Q: How does this antibody Fv sit on its target, a bacterial DUF4160 domain-containing protein?

Target: MPKLFEYLGIIIMFYSNEHEPIHVHGKFQGMESKAELIIIDGKLVDILIKEVRGKRPLEPAKQKDFKEFVAAFSDQIIQRWIDYFVYHKSITCIHIEGRVKR

Starting design: VH: QVQLVQSGAEVKKPGSSVKVSCKASGYTFTKSLISWVRQAPGQGLEYLGYILPIYLITNYNEKFKGRVTITADKSTSTAYMELSSLRSEDTAVYYCARNPMRTPNSKPDEVWGQGTMVTVSS VL: DVVMTQSPLSLPVTLGQPASISCRSSQSVLDEDGESMLNWFQQRPGQSPRRLIYKASNRDSGVPDRFSGSGSGTDFTLKISRVEAEDVGVYYCMQIQHMPFTFGQGTKLEIK

Predicted starting complex, target first:
Amino acid sequence: MPKLFEYLGIIIMFYSNEHEPIHVHGKFQGMESKAELIIIDGKLVDILIKEVRGKRPLEPAKQKDFKEFVAAFSDQIIQRWIDYFVYHKSITCIHIEGRVKR
Amino acid sequence: QVQLVQSGAEVKKPGSSVKVSCKASGYTFTKSLISWVRQAPGQGLEYLGYILPIYLITNYNEKFKGRVTITADKSTSTAYMELSSLRSEDTAVYYCARNPMRTPNSKPDEVWGQGTMVTVSS
Amino acid sequence: DVVMTQSPLSLPVTLGQPASISCRSSQSVLDEDGESMLNWFQQRPGQSPRRLIYKASNRDSGVPDRFSGSGSGTDFTLKISRVEAEDVGVYYCMQIQHMPFTFGQGTKLEIK
Repeated sequence: MPKLFEYLGIIIMFYSNEHEPIHVHGKFQGMESKAELIIIDGKLVDILIKEVRGKRPLEPAKQKDFKEFVAAFSDQIIQRWIDYFVYHKSITCIHIEGRVKR
Repeated sequence: QVQLVQSGAEVKKPGSSVKVSCKASGYTFTKSLISWVRQAPGQGLEYLGYILPIYLITNYNEKFKGRVTITADKSTSTAYMELSSLRSEDTAVYYCARNPMRTPNSKPDEVWGQGTMVTVSS
Repeated sequence: DVVMTQSPLSLPVTLGQPASISCRSSQSVLDEDGESMLNWFQQRPGQSPRRLIYKASNRDSGVPDRFSGSGSGTDFTLKISRVEAEDVGVYYCMQIQHMPFTFGQGTKLEIK
């Protein structure tokens, strides 16, 4: 599954697309959390951080960094999801320098 | 079999609106994207926009800013395209087309509706 | 918007002879991994468009092997190795890398 971004050492990537909300996984040093993008009537209304079965969740500071990134880049994440799963486009990882705006 | 069936031809006056339907069958409606494309008589093809029915995400050609609205009804497996403030240059055949979502072992088959002629005349 | 330019716009061809249609984009249509997001369509008289080629060179299901696509980035070619009567129609290239997606002007293929 494609890697989308690297942000503060966190690898952000897609896993599965079928019958689930648009979601990305954040991986850091063997720990992993999932962010589900809740879309109602074509609009993002919430981002829910979830545990991944069989994985330790990101530590609180990294989980905060992960959620802030997903919120700031949600439009790009949604577009890259469509590009990959609908238009069958290839995706490359983008390294993000510095912190996103809160 | 995968099929898109569009509503019938329409004759409209300038300044009015038209809403074309596109009913899907033969596949899971929420596992694909529906695009809308038009073709003026004797002319080429022009992309209007798309809807992803599972989330109702839309994207429009900026040329039609404020005039085009694409919607979908999951319960009837039907997509709609509405074009407002009609002008004579909007006279065209309007097509819907389906692109399936990526799954393992799936080929990206594309299916088109039969087209809907919309004539705008005074 | 990405401008797609086809040549020729009119293509009279003798039955059984090859045909070649060029398409150029004003901007690269490469995706992030270098695949060309360019499709070719055929529209027979009175019919809806039918996709022939996706990602520059891949034939759709049921498309005869006499159709082939080539090129990358900004320059693309559709070839028909031996034109048959059923090939009459208008051929369009289309880029799907940049929204809005855009088509070439079309190339009308006729039997002379």

A: All structures and outcomes here come from computation, not measurement. Numbering is sequential along each chain; H: and L: mark the antibody's heavy and light chains, and target residues have no prefix. CDR-H2 covers hydrophobic I22, I39, W81 and I82, CDR-H3 reaches Y84, F85 and H88, and the light chain follows Y87 through T92.

Q: How would you classify the effect of H:S106→G on binding?

A: Predicted binding is essentially unchanged, so the start remains the working design. Neither residue at this CDR-H3 position keeps contact with the target.

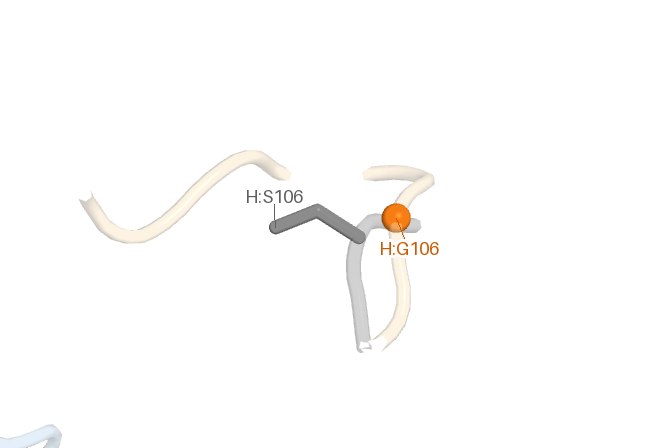
H:S106→G, with no target residue near enough to draw; close-ups show old side chains gray, new ones orange and target residues blue. Only one of the repeated predictions is pictured each time, with dashes for its possible hydrogen bonds; the text counts only contacts that most of the models share.

Q: Does H:Y55→N improve or worsen binding?

A: It worsens predicted binding. Asparagine keeps this CDR-H2 position's backbone hydrogen bond with G42 and its contact with I39, but loses I22 and W81. It is probably too small and polar for this patch.

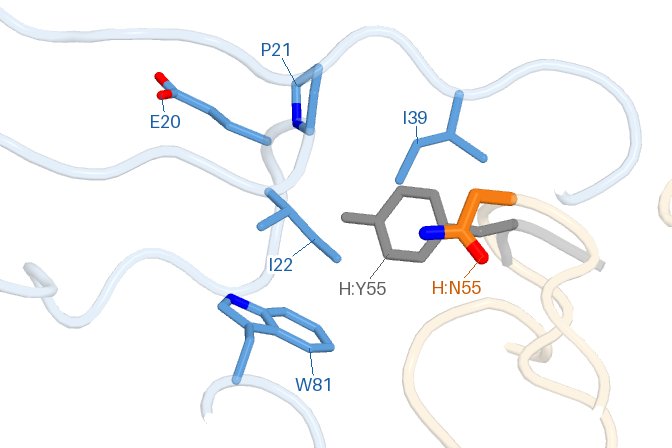
H:Y55→N beside target I22, I39 and W81.

Q: Does the L:Q97→W design lose affinity?

A: Yes, a loss is predicted. In CDR-L3, a backbone hydrogen bond to K89 gives way to packing against it. H:R102 also loses its bond to the H88 backbone, and a new L:D33 bond to S90 apparently cannot compensate.

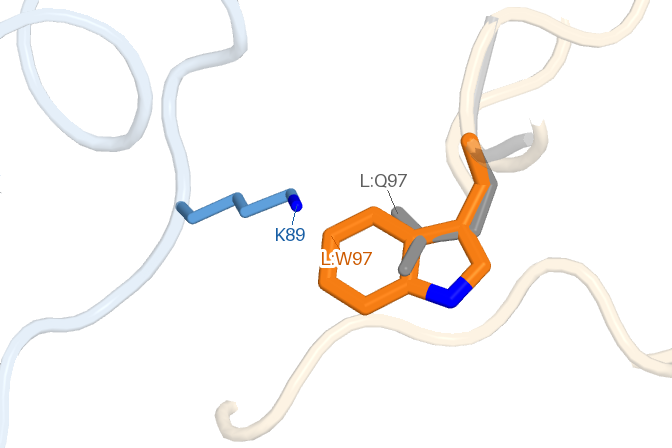
L:Q97→W beside target K89, with the old binder overlaid on the new pose.

Q: With only H:K31→E/H:Y55→K/L:E32→L changed, would binding stay the same?

A: No, it is expected to fall sharply. The modelled placement is too uncertain to read new contacts. Removing the H:Y55 ring and the L:E32 salt bridge to R80 could each contribute.

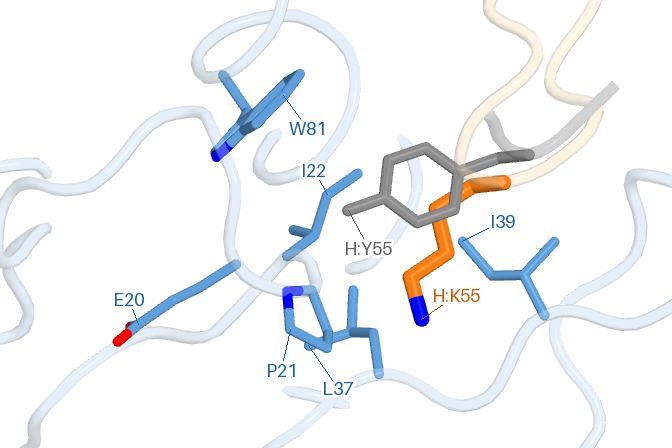
H:Y55→K with target I22, L37, I39 and W81.

Q: Is L:D33→K/L:I96→W favourable or unfavourable?

A: Favourable in the predictions, and it becomes the working design. Lysine extends the CDR-L1 contact from S90 to T92, while tryptophan in CDR-L3 rests against K89 as well as Y87. The H:P100 and H:R102 backbones gain hydrogen bonds to H88. Longer reach may help, but neither replacement can be credited alone.

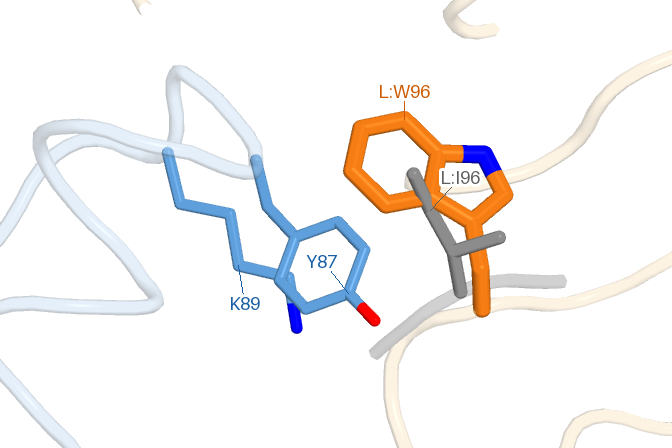
L:I96→W beside target Y87 and K89.

Q: Does L:F101→H leave binding increased, decreased or unchanged?

A: Increased, as modelled, and it is carried forward. Both rings lie against Y87, and nearby L:Q97 gains a backbone hydrogen bond to K89. A smaller, polar ring may let CDR-L3 settle better.

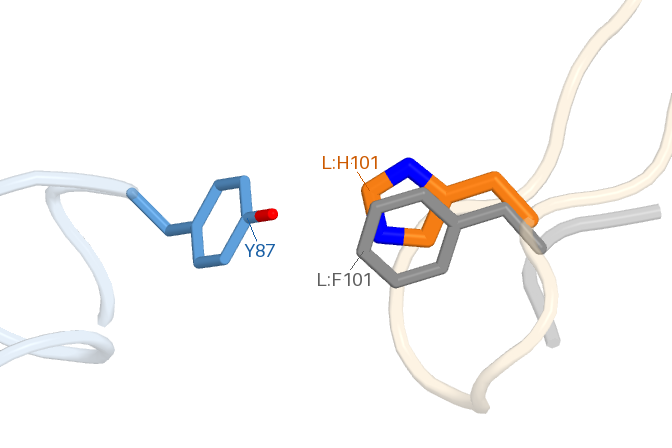
L:F101→H beside target Y87.

Q: Can you tell me whether H:Y55→W improves or worsens binding?

A: It greatly worsens predicted binding. Tryptophan still meets P21, I22, I39 and W81, but lacks the hydrogen bond tyrosine now makes to the I22 backbone. H:L52 loses V86 and H:I57 loses I82, suggesting that the bulkier ring displaces its neighbours.

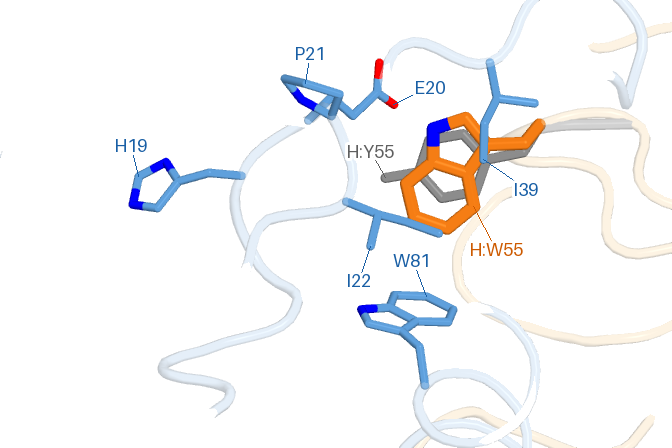
H:Y55→W among target P21, I22, I39 and W81.

Q: Does H:Y55→L/H:P100→V cost affinity?

A: Yes, the computed loss is large. Leucine gives up P21, W81 and the bond to I22. In CDR-H3, valine lacks proline's backbone bond to H88, and H:R102 lets go of N17 and Y84. Either replacement could be responsible.

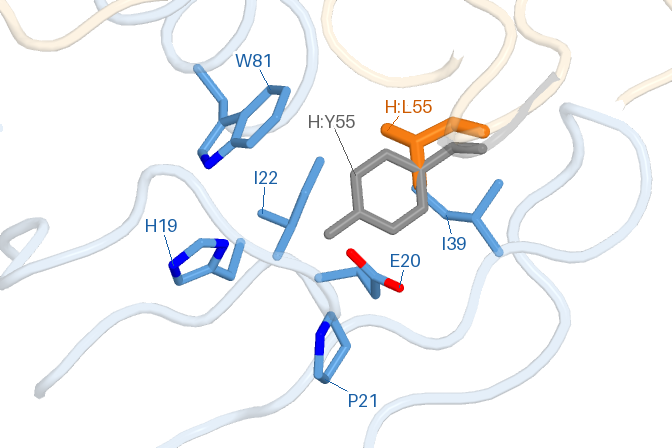
H:Y55→L with target P21, I22, I39 and W81.

Q: If H:Y50→F/H:I57→L were the only difference from the working design, would binding hold?

A: No, it is predicted to decrease. Phenylalanine keeps Y87 and picks up I82, while leucine keeps I39 and G42 but loses I82. The missing hydroxyl or altered branching may matter; the contacts do not settle which.

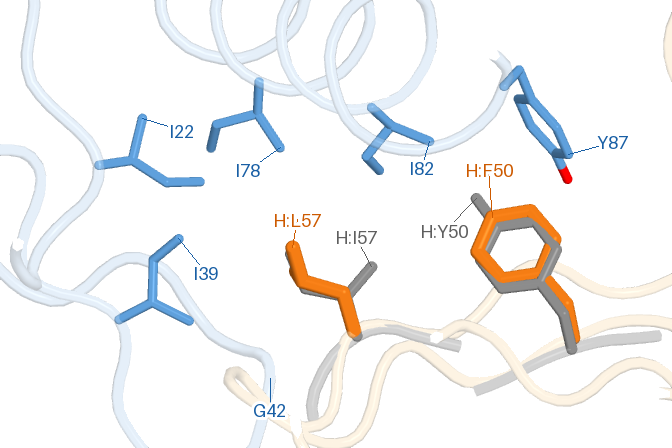
H:Y50→F/H:I57→L near target I39, G42, I82 and Y87.

Q: Would you call H:K31→Q/L:D31→N favourable or unfavourable?

A: Strongly unfavourable, as computed. Glutamine in CDR-H1 gains a hydrogen bond to target H19, and H:Y55 gains one to the E20 backbone. But asparagine loses aspartate's bond to the S90 backbone, and H:I54 leaves E20. A charged acceptor may suit that backbone better, though the pair cannot establish this.

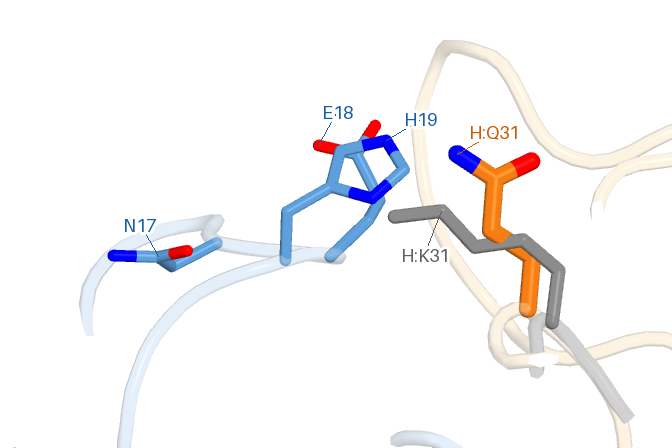
H:K31→Q near target N17, E18 and H19.

Q: How would you classify L:H101→M?

A: Predicted binding decreases. Methionine also touches Y87, so the contacts offer little explanation. Since histidine outranks phenylalanine too, its compact polar ring may be what counts.

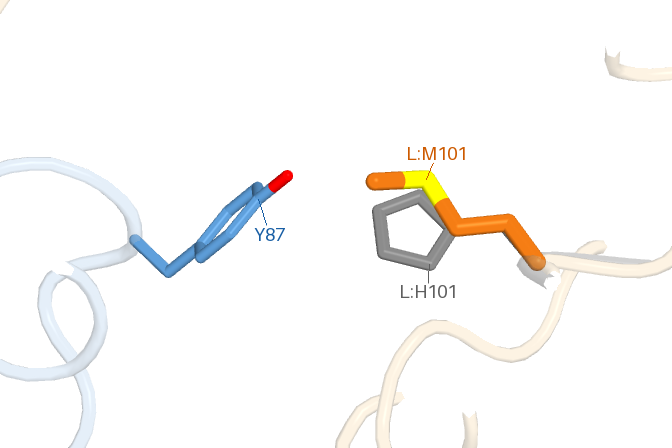
L:H101→M beside target Y87.

Q: Does H:N99→S/H:M101→I/L:W96→I improve or worsen binding?

A: It improves predicted binding and becomes the working design. Serine grazes V86, where asparagine had no lasting contact. H:I101 keeps W81 but drops V86, and the restored L:I96 stops packing against K89 while keeping its backbone bond there. H:Y50 and H:L52 shift from Y87 and V86 onto I82, H:L33 leaves Y87, and L:D31 adds a bond to S90. The gain may reflect this overall reseating.

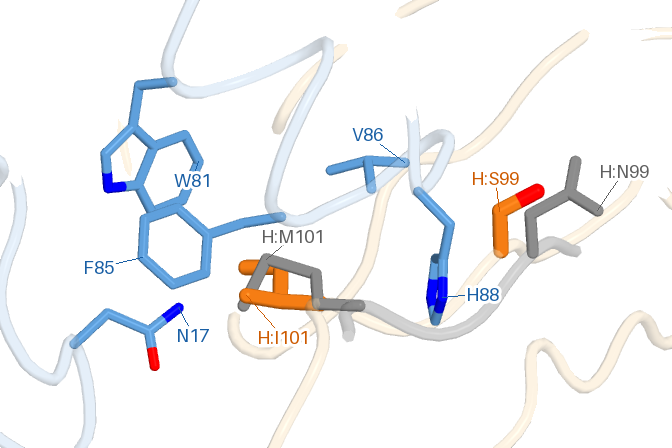
H:N99→S/H:M101→I near target W81, F85, V86 and H88.

Q: Does the H:I57→T/L:I96→T design lose affinity?

A: Yes, a large loss is expected. H:T57 loses I39 and only brushes G42, while L:T96 loses Y87. Both sites trade hydrophobic bulk for polarity, which seems to outweigh new contacts elsewhere, including an H:Y50 bond to Q79.

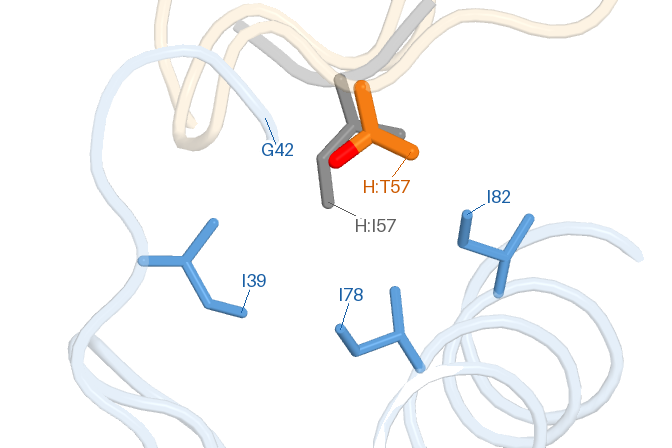
H:I57→T near target I39, G42, I78 and I82.

Q: With H:L33→V alone, would binding remain the same?

A: No, modelled binding declines. Both CDR-H1 residues touch V86, and L:E32 even gains I91, so the contacts leave this unexplained. Shorter valine may fit less snugly.

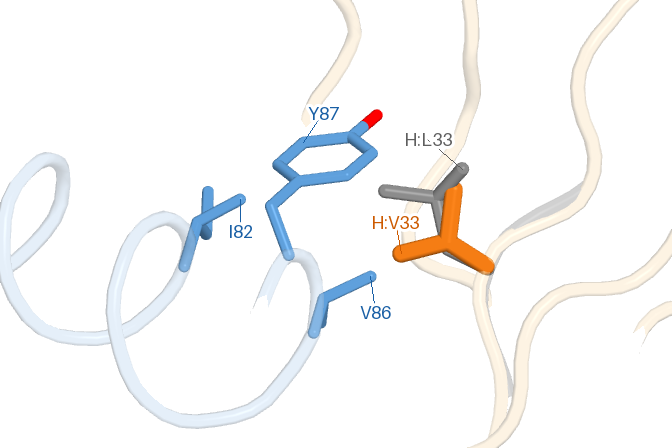
H:L33→V near target I82, V86 and Y87.

Q: Is H:P100→T/H:N105→G favourable or unfavourable?

A: Neither; it looks neutral in the predictions, and the working design stays. Threonine, like proline, only skims F85 and V86, and neither asparagine nor glycine holds a target contact.

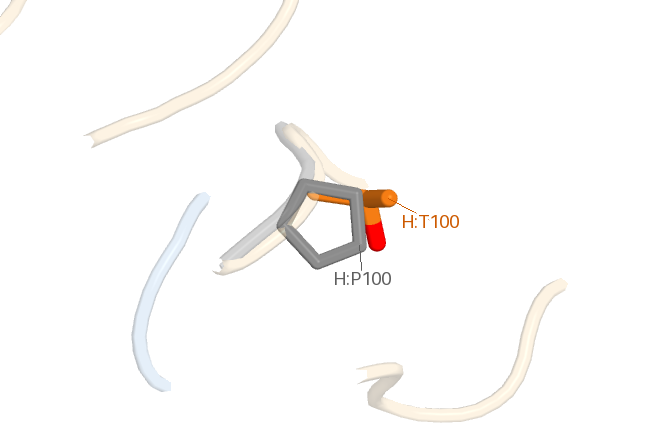
H:P100→T, with no target residue near enough to draw.

Q: Does H:I57→A/L:I96→F increase binding, decrease it or leave it unchanged?

A: Predicted binding decreases greatly. Alanine loses I39 and scarcely reaches G42, although phenylalanine keeps Y87 and adds packing against K89. As with threonine, shrinking H:I57 is a plausible cause, but no design isolates it.

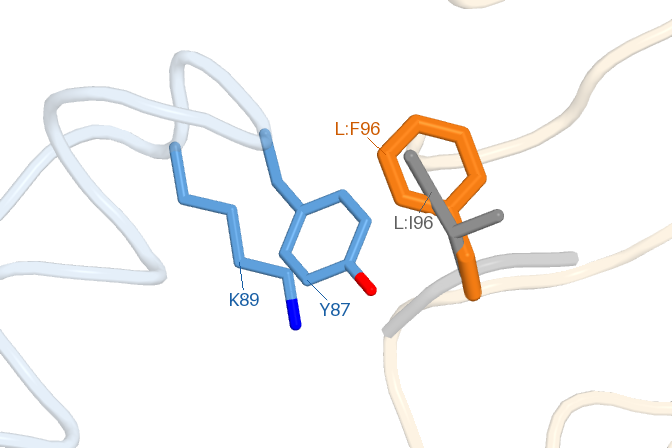
L:I96→F beside target Y87 and K89.

Q: Which design ranks highest overall?

A: The one carrying H:N99→S/H:M101→I/L:D33→K/L:F101→H. It is predicted to bind far better than the start, with a confidently modelled interface.

Its sequence: VH: QVQLVQSGAEVKKPGSSVKVSCKASGYTFTKSLISWVRQAPGQGLEYLGYILPIYLITNYNEKFKGRVTITADKSTSTAYMELSSLRSEDTAVYYCARSPIRTPNSKPDEVWGQGTMVTVSS VL: DVVMTQSPLSLPVTLGQPASISCRSSQSVLDEKGESMLNWFQQRPGQSPRRLIYKASNRDSGVPDRFSGSGSGTDFTLKISRVEAEDVGVYYCMQIQHMPHTFGQGTKLEIK

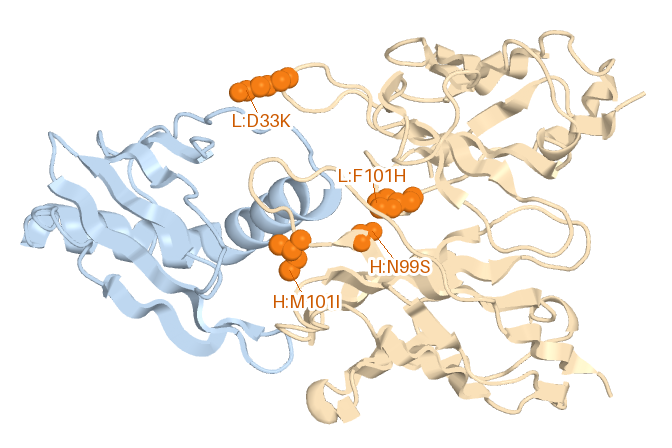
The final complex, target pale blue and binder pale orange, with side chains that differ from the start as orange spheres.

Q: What does this target want from a binder?

A: The predictions favour closely fitted hydrophobic side chains over I22, I39, W81 and I82: H:Y55, which also bonds to the target backbone, supported by H:Y50, H:L52, H:I57 and H:I101. They prefer leucine at H:33 against V86 and histidine at L:101 against Y87, alongside hydrophobic L:I96.

The favoured polar contacts are H:R102 at Y84 and F85, acidic L:D31 at S90, and acidic L:E32 at R80 and T92, with long L:K33 spanning S90 and T92. None of these is varied alone.

The predictions argue against replacing H:Y55, even with a larger ring, or putting tryptophan at L:97. Less certainly, they disfavour shrinking H:I57 or neutralizing L:D31 and L:E32. Positions clear of the target, such as H:105 and H:106, appear to tolerate glycine without benefit.